# Fitting a minibinder to an Enterobacterales DNA-binding protein

The starting design is a minibinder of 67 residues with three helices. Its target is a DNA-binding protein from Enterobacterales, and at the outset it cannot be placed on that target with any confidence. All structures here are computed, as is the direction of each change in binding, and none has been checked by experiment.

Target sequence, possibly one domain of the protein: MNTTVAINDVLQQECIILDADCQSKEQIIAKLTDLLCQTGAVTNKETFLNDVYLREELGSTGFENHIAIPHGKSVAVAKTRIAVGRLRRDIPWETIDGTKVRLVILFAVKESDKDVGHIKMLAKISIALGDEDVVDQLLHVKNREEIFHLLLSHSGA

Starting binder: MTDSEKKVLIINELMKAAKGDLKKIDRLINLVPIVGFSPDFPPNTPDSREALKKEFTDIFIKVLKKQ

Folding the sequences together gives this model.
Amino acid sequence: MNTTVAINDVLQQECIILDADCQSKEQIIAKLTDLLCQTGAVTNKETFLNDVYLREELGSTGFENHIAIPHGKSVAVAKTRIAVGRLRRDIPWETIDGTKVRLVILFAVKESDKDVGHIKMLAKISIALGDEDVVDQLLHVKNREEIFHLLLSHSGA
Amino acid sequence: MTDSEKKVLIINELMKAAKGDLKKIDRLINLVPIVGFSPDFPPNTPDSREALKKEFTDIFIKVLKKQ
């Protein structure tokens, strides 16, 4: 499976964890932020985490079907990127349908980013997550390459 | 790009993806407040989700009837 230039611009293999051993919203967000820091996309962990939690306070980013889409727009983001974490177990997170969260997609958005392409990519990823079959596949994939494929191939179907 | 222009862009992409699938419309409308829009977009609360759901459902049905 080949990824497009657009998905390679926002998601790196190093920012994908399958079967993360985290037990809370805070732990998985911190873990995914560490990955973004290791690639240089996030330049200050504490500042970025604060911005993510400020956004979360406006209303939970828990969605449906065991998914959460936490995000932060921050001066601590050097490049707009995402990180994906599939948890080893469901964790508590307020969601629209009352399901506990198993799959977390963290968006790190550069504060000055005015690129319409990033907004369209974020929308396309969100559209893929609205497809129950895509979500089911994401919960069972065995490798990181399939994550790229599922998110991109189903973002507009 | 203004926050209003961002909202229109996101909504147009979501409506294109729905392609007349009413279950998909319902899920996708709920994504609008979650995708991370600015303070000008309503917060993700039960009341704002219900209002957006009604508004966008009505618009989508109107668009489908024109096709």
């Amino acid at each position: 499976m080949n990824t497009t230039v657009a998905i390679n611009d926002v998601l790196q293999q190093e920012c994908i964890i399958l079967d993360a051993d985290c037990q809370s919203k805070e732990q998985i967000i911190a873990k995914l932020t560490d990955l973004l820091c290791q690639t240089g996309a996030v330049t200050n962990k504490e500042t970025f985490l604060n911005d993510v939690y400020l956004r979360e306070e406006l209303g939970s980013t828990g969605f449906e079907n065991h998914i959460a889409i936490p995000h932060g727009k921050s001066v601590a983001v050097a490049k707009t990127r995402i990180a994906v974490g599939r948890l080893r177990r469901d964790i508590p997170w307020e969601t629209i349908d009352g399901t506990k969260v198993r799959l977390v997609i963290l968006f790190a958005v550069k504060e000055s980013d005015k690129d319409v392409g990033h907004i369209k990519m974020l929308a396309k990823i969100s559209i893929a997550l609205g497809d129950e079959d895509v979500v089911d596949q994401l919960l069972h994939v065995k490798n990181r390459e399939e994550i790229f494929h599922l998110l991109l191939s189903h973002s507009g179907a | 790009m203004t926050d209003s222009e961002k909202k229109v862009l996101i909504i147009n992409e979501l409506m294109k993806a729905a392609k007349g699938d009413l279950k998909k419309i319902d899920r996708l409308i709920n994504l609008v407040p979650i995708v991370g829009f600015s303070p000008d977009f309503p917060p993700n609360t039960p009341d704002s989700r219900e209002a957006l759901k009604k508004e966008f459902t009505d618009i989508f049905i109107k668009v489908l009837k024109k096709q």

Each variant makes one or two substitutions in the running best binder and is compared with it.

## The faces of helices 1 and 2

What happens when I34D and V35S make two neighbours in binder helix 2 polar? Without a reliable pose, Ile34 and Val35 have no assignable partners.

Prediction: The variant ranks worse and is dropped. Its placement is also uncertain, so contacts offer no explanation, though it may have lost useful hydrophobic surface.

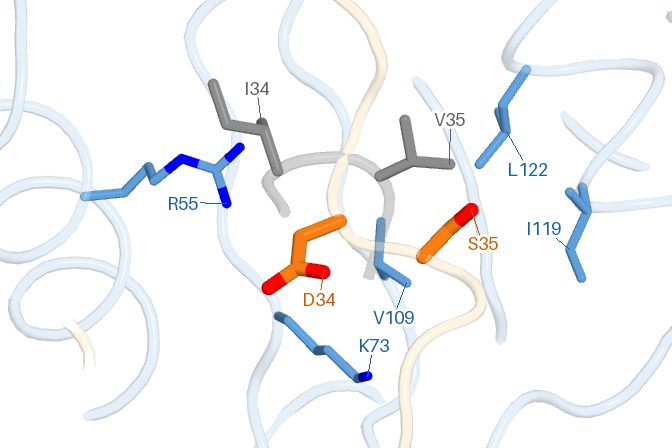
I34D and V35S near target Arg55, Lys73 and Leu122, with the old binder laid onto the new pose, old side chains in gray, new ones in orange and target residues in blue. Throughout, dashed lines are the polar contacts of just the one model drawn; the text goes by what most predictions agree on, which may be fewer bonds.

How does A17H fare? It puts a polar ring in place of the binder's small Ala17, a helix 1 residue whose partners are likewise unknown.

Prediction: Histidine is expected to hurt, so the starting design stays. No dependable pose emerges to show why.

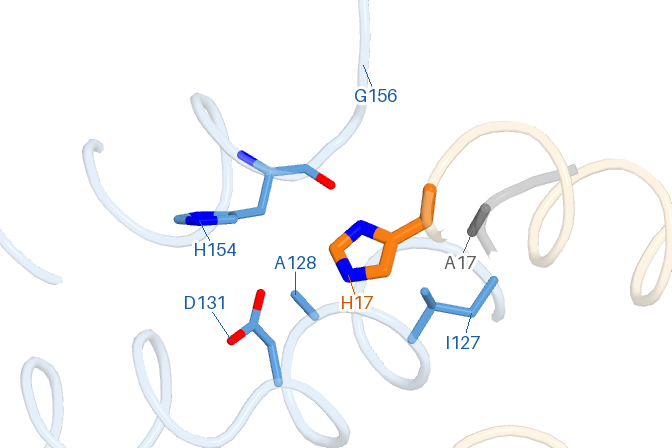
A17H with target Ile127, Ala128 and Asp131.

What do S38A and P39F do at the end of helix 2? Neither Ser38 nor Pro39 of the binder has a defined contact.

Prediction: The pair is expected to enhance affinity and becomes the running best. The binder now takes a definite position, with Ala38 against target His71 and Phe39 on target Ile119, Leu122 and Ala123. The aromatic ring plausibly anchors it to this hydrophobic patch, and both substitutions may favor the helix, but their effects are not separated here.

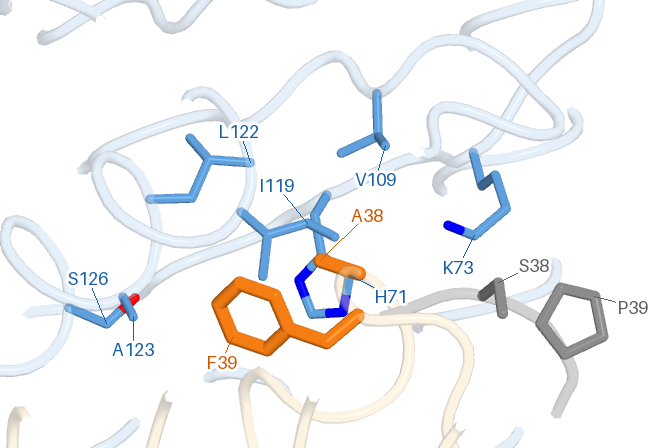
S38A and P39F with target His71, Ile119, Leu122 and Ala123, the old binder laid onto the new pose.

## Helix 3 and the two ends of helix 2

Does V63L, in helix 3, matter? The binder's Val63 makes no lasting contact with the target.

Prediction: The variant ranks about the same, and valine stays. Leucine also lies away from the interface, which probably explains the tie, although binder Arg27 loses its contact with target Phe63.

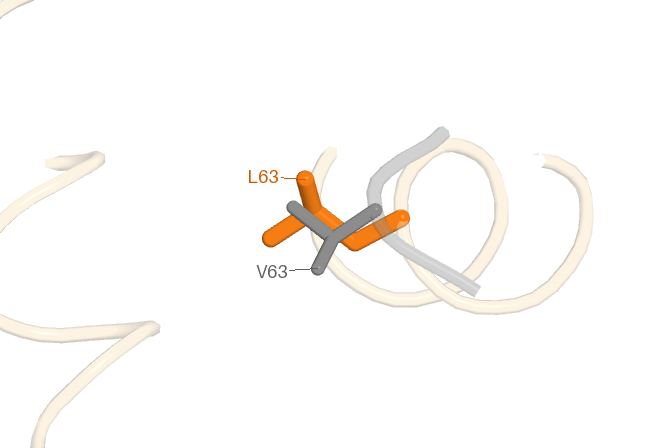
V63L, with no target residue near enough to draw.

What comes of trading a ring for a negative charge with F37D? The binder's Phe37 rests against target Arg55 and His71.

Prediction: F37D is predicted to improve binding and is carried forward. Asp37 keeps both neighbours, adding a salt bridge to Arg55 and a hydrogen bond to His71. A carboxylate appears to suit this polar, basic spot better than a phenyl ring.

Elsewhere, binder Glu13 and Asp40 form salt bridges with target Lys120 and Lys114, respectively. Binder Asn44 meets target Leu58, while binder Arg27 leaves target Phe63.

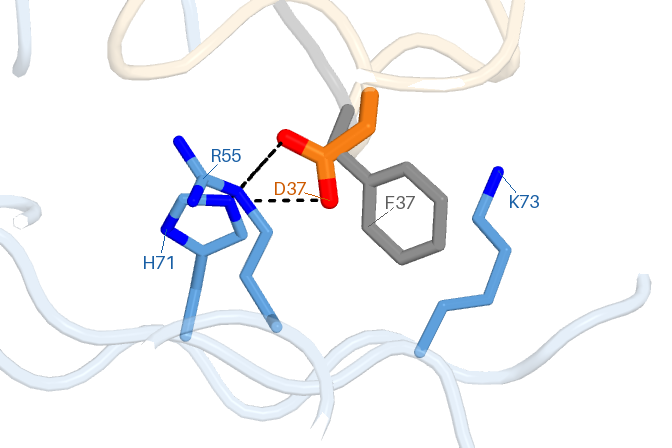
F37D with target Arg55, His71 and Lys73.

How does K24M play out at the other end of the helix? The binder's Lys24 lies against target Asp131 and forms a salt bridge with it.

Prediction: Methionine is inferior by the score, so lysine remains. Met24 touches target Gly130 and Asp131 but has no charge to pair with the acid, which is the likely cost. Binder Glu13 also loses its bridge to target Lys120, and binder Leu28 comes off target Gly130.

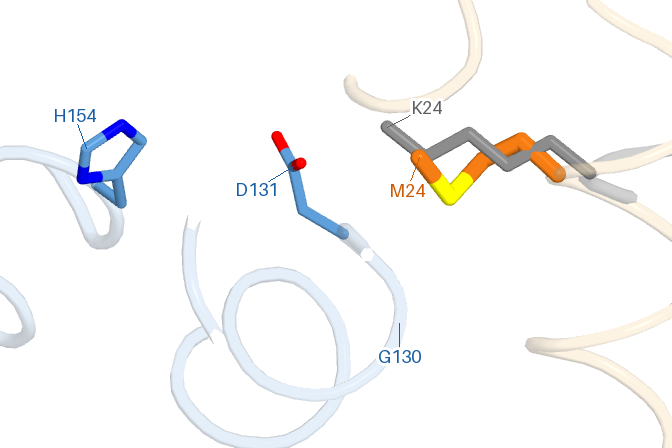
K24M with target Gly130, Asp131 and His154.

## Helix 2 against target Phe63 and His71

What if L31F and A38E enlarge two binder side chains at once? Leu31 contacts target Phe63 and Ser126, and Ala38 contacts target His71.

Prediction: Together they are expected to reduce affinity, and neither is kept. The pose becomes uncertain. Crowding by the ring or an awkwardly placed charge could be responsible, and this variant cannot distinguish them.

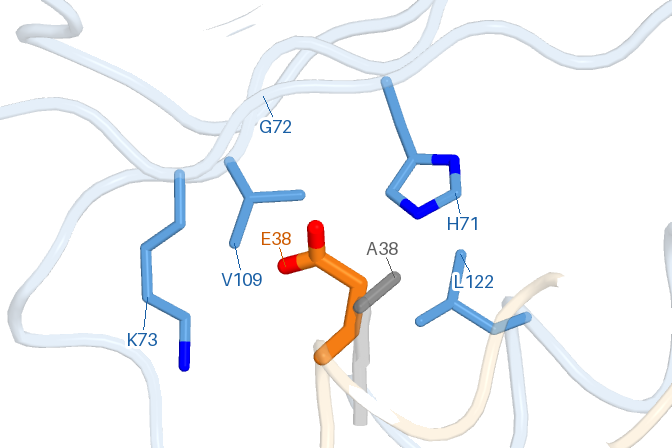
A38E with target His71, Lys73, Val109 and Leu122.

Where do I34W and D37N lead? The binder's Ile34 sits on target Thr61 and Phe63, with its backbone hydrogen-bonded to target Arg55. Binder Asp37 has its salt bridge to Arg55 and its hydrogen bond to target His71.

Prediction: This variant ranks worse and is set aside. It too lacks a reliable placement. Tryptophan may be too bulky, and asparagine gives up the negative charge, but neither can be blamed alone.

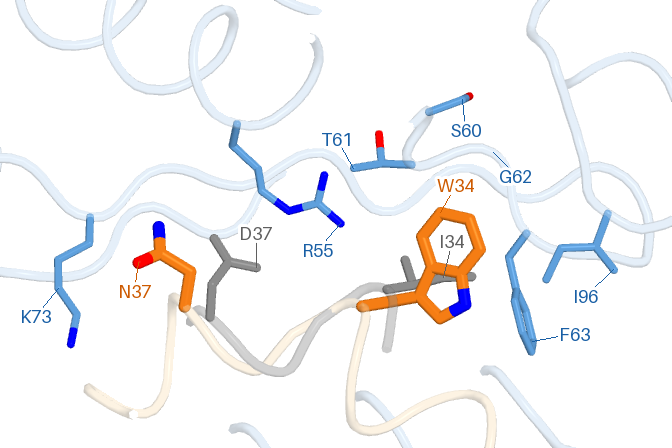
I34W and D37N with target Arg55, Thr61, Phe63 and Lys73.

What is the effect of L22D with P33V? In binder helix 2, Leu22 has no persistent target partner and Pro33 only grazes target Arg55.

Prediction: The combination is superior by the score and becomes the running best. Neither new residue holds a contact with the target, yet binder Leu31 now reaches target Ile69 and Leu129, and binder Val35 reaches target His71. Binder Glu13 loses its bridge to target Lys120, and binder Asn44 leaves target Leu58.

Proline interrupts helical hydrogen bonding, so removing it may let the helix settle more closely. Asp22 could also contribute.

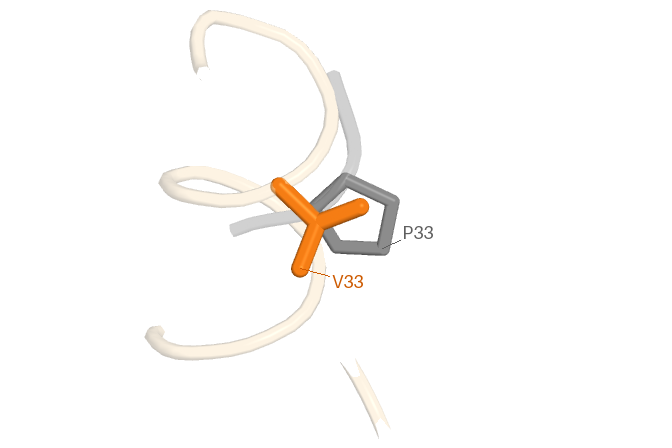
P33V, with no target residue within drawing range.

What does one extra carbon do in V35L? The binder's Val35 lies on target Ile69 and His71.

Prediction: V35L is expected to enhance affinity greatly, and it is adopted. Leu35 keeps both contacts and extends to target Phe107. Next door, binder Ile34 gains contact with target Ile69 and a backbone hydrogen bond to His71. Leucine probably fills a hydrophobic recess over the target's strands that valine is too short for, and it is generally more comfortable in a helix.

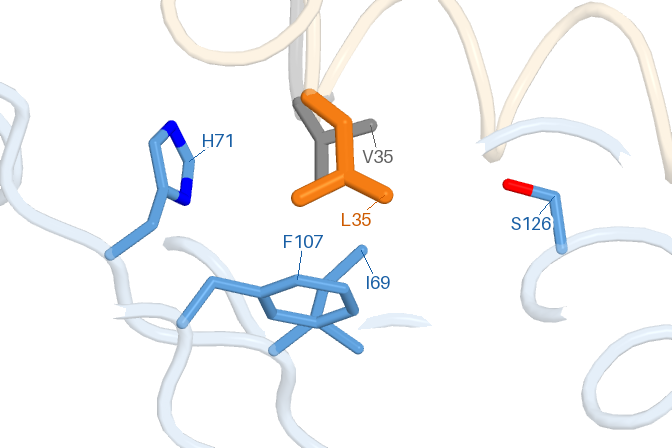
V35L with target Ile69, His71, Phe107 and Ser126.

## The target helix around Ile119 and the interface rim

How do L9I and V32Y fare together? Leu9, in binder helix 1, contacts target Ile119 and Lys120, while Val32 in helix 2 just brushes target Ser126.

Prediction: The variant ranks far worse and is discarded. Tyr32 lies against target Ala123, Ser126 and Ile127 and hydrogen-bonds to the Ala123 backbone. However, Ile9 retains only Lys120, binder Lys6 and Ile10 lose target Ile119, and binder Leu14 loses target Ile127. The large tyrosine may wedge helix 1 away, although L9I could share the blame. New contacts at one position can come at the expense of others.

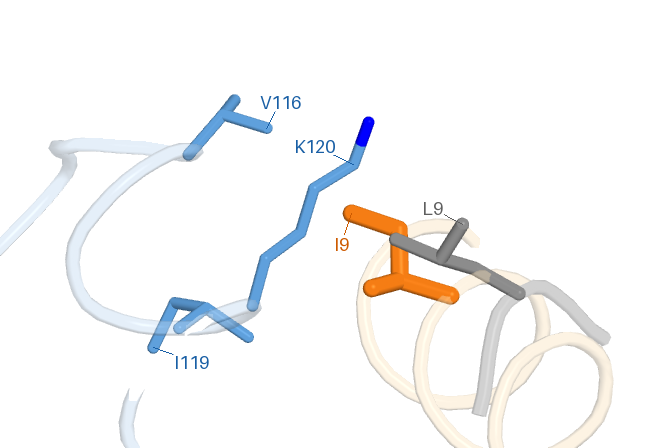
L9I with target Val116, Ile119 and Lys120.

What follows from R27K and N44L? The binder's Arg27 contacts target Phe63, Glu64 and Glu132, forming a salt bridge with Glu132 and a hydrogen bond to the backbone of target Gly130. Asn44, in a binder loop, rests on target Arg55.

Prediction: The pair is predicted to impair binding severely and is not kept. Lys27 preserves the bridge and hydrogen bond and adds a bridge to Glu64. Leu44 leaves Arg55 and only skims target Leu58, while binder Leu28 loses Gly130. Arginine's broad head or the polar loop residue may matter, but the contacts do not readily explain so large a drop.

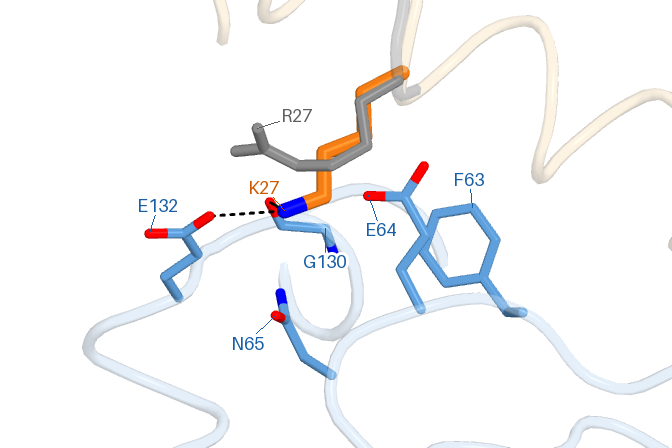
R27K with target Phe63, Glu64, Gly130 and Glu132.

What does removing a charge with R49M do? Arg49, in binder helix 3, hydrogen-bonds to the backbone of target Leu58 and sits near another positive residue, target Arg55.

Prediction: Affinity is expected to stay about level, and arginine remains. Met49 makes only glancing contact with Arg55. Relief from repulsion may be offset by loss of the hydrogen bond.

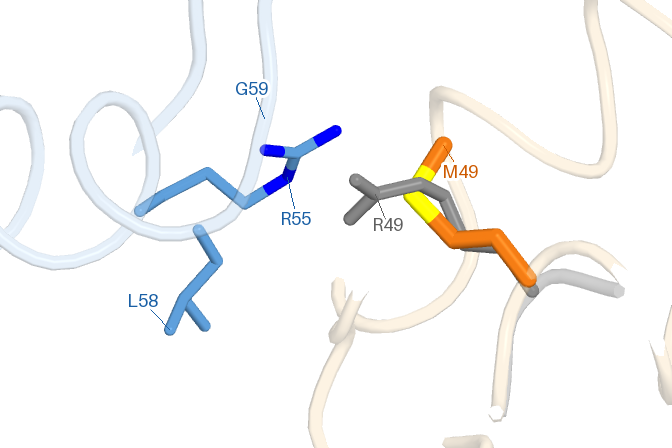
R49M with target Arg55, Leu58 and Gly59.

How does a smaller hydrophobic residue compare in F39L? The binder's Phe39 spans target Ile119, Leu122 and Ala123.

Prediction: Leucine is far inferior by the score, so Phe39 stays. Leu39 reaches only Leu122, and a new salt bridge from binder Arg27 to target Glu64 does not make up the difference. This patch seems to need the ring's breadth as well as its hydrophobicity.

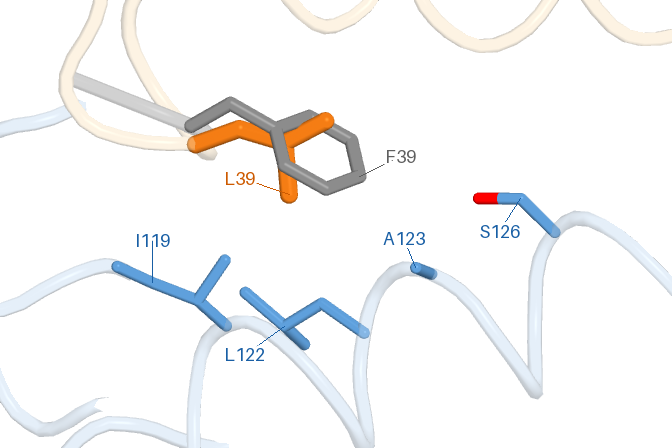
F39L with target Ile119, Leu122, Ala123 and Ser126.

Does P42E change anything? Pro42 sits in a binder loop without a regular target partner.

Prediction: The ranking is essentially unchanged, and proline is retained. Glu42 finds no partner either, so its charge probably faces solvent.

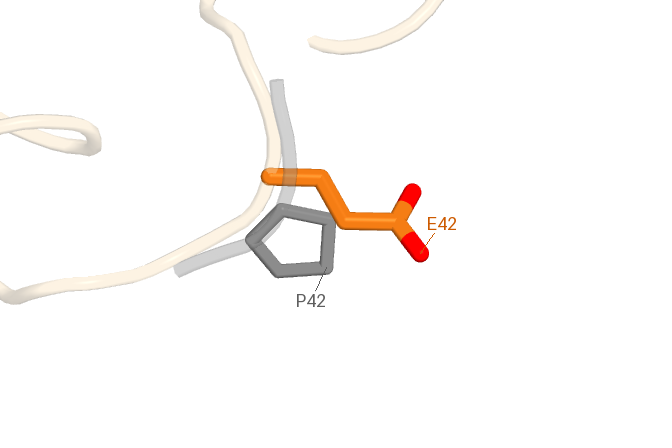
P42E, with no target residue close enough to show.

## Around target Phe63 and Lys120

What happens when R27F puts a ring beside target Phe63? The binder's Arg27 touches that residue and target Glu64, and makes polar bonds to target Glu132 and the Gly130 backbone.

Prediction: R27F is expected to hurt and is dropped. Phe27 contacts Phe63, Glu64 and Gly130 but forms neither the salt bridge nor the hydrogen bond. Binder Lys24 also loses its bridge to target Asp131, and binder Leu28 leaves Gly130. This acidic edge apparently prefers a positive hydrogen-bond donor.

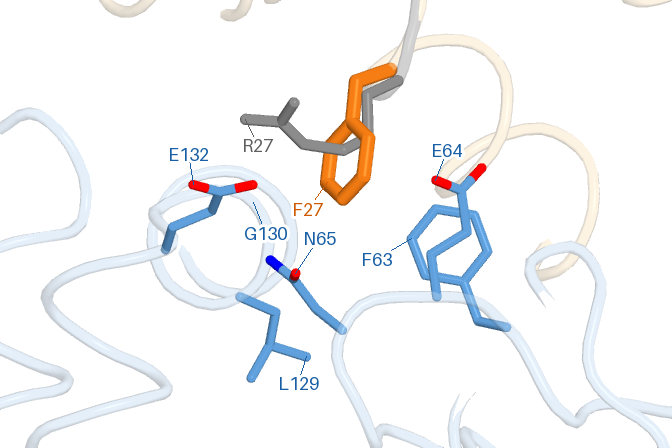
R27F with target Phe63, Glu64, Gly130 and Glu132.

What does L31F do on its own? The binder's Leu31 now sits among target Phe63, Ile69, Ser126 and Leu129.

Prediction: The two designs rank about equally, and leucine stays. Phe31 keeps the same partners, and binder Asn30 picks up target Ile96. The site seems to have room for either residue. That casts suspicion on A38E in the earlier pairing, though the binder has changed since then.

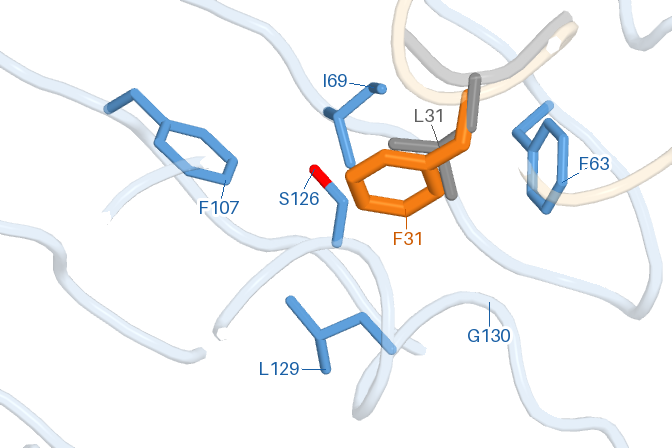
L31F with target Phe63, Ile69, Ser126 and Leu129.

How does L9I behave alongside L64K? The binder's Leu9 touches target Ile119 and Lys120, whereas Leu64 in helix 3 has no sustained target contact.

Prediction: Binding is predicted to be much the same, and neither substitution is adopted. Ile9 contacts target Val116 and Lys120, while Lys64 stays clear of the interface. Binder Glu13 gains contact with Lys120, and binder Arg27 swaps packing against target Glu64 for a salt bridge. Isoleucine looks tolerable here, making V32Y the likelier cause of the earlier large drop.

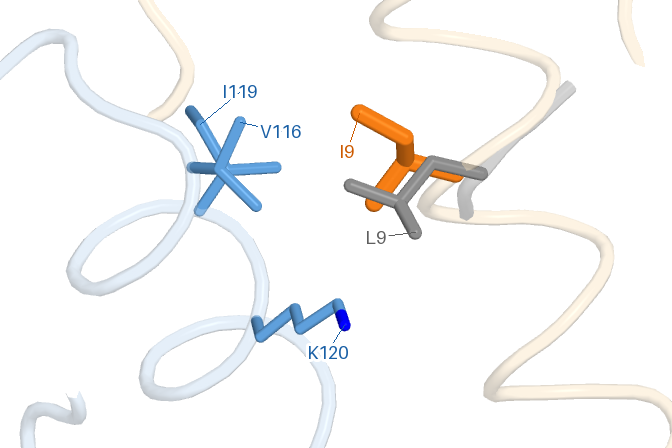
L9I beside target Val116, Ile119 and Lys120.

## What this target wants from a binder

The best design overall is the one produced by V35L. It carries L22D, P33V, V35L, F37D, S38A and P39F, ranks far better than the start, and has a confidently predicted interface.

Final binder: MTDSEKKVLIINELMKAAKGDDKKIDRLINLVVILGDAFDFPPNTPDSREALKKEFTDIFIKVLKKQ

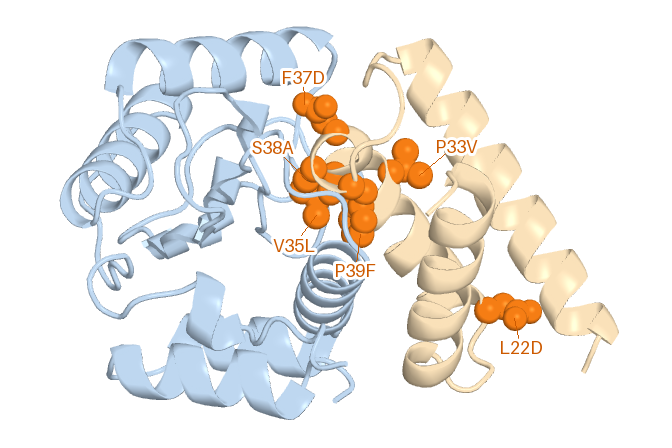
The whole final complex, with the target in pale blue, the binder in pale orange and side chains that differ from the start as orange spheres.

The predictions favor a hydrophobic stripe along binder helix 2. The clearest preferences are leucine over valine at 35, reaching target Ile69, His71 and Phe107, and phenylalanine over leucine at 39, covering target Ile119, Leu122 and Ala123. Position 31 accepts leucine or phenylalanine, and binder Ile34 supplies both packing and backbone hydrogen bonds. Helix 1 adds support, with Leu9 and Ile10 on target Ile119, and Leu14 and Ala17 on target Ile127.

Around that stripe, they favor complementary charges, with binder Lys24 and Arg27 facing target Asp131 and Glu132. Aspartate is preferred to phenylalanine at binder position 37, although its initial bonds to target Arg55 and His71 are not among the final design's contacts.

The predictions argue against shrinking Phe39, making 24 or 27 hydrophobic, or placing histidine at 17. Evidence from paired substitutions is less certain, but it cautions against polar residues at 34 and 35, tyrosine at 32, glutamate at 38 and prolines in helix 2, as well as I34W with D37N and R27K with N44L. The substitutions tried at binder positions 42, 49, 63 and 64 make little predicted difference.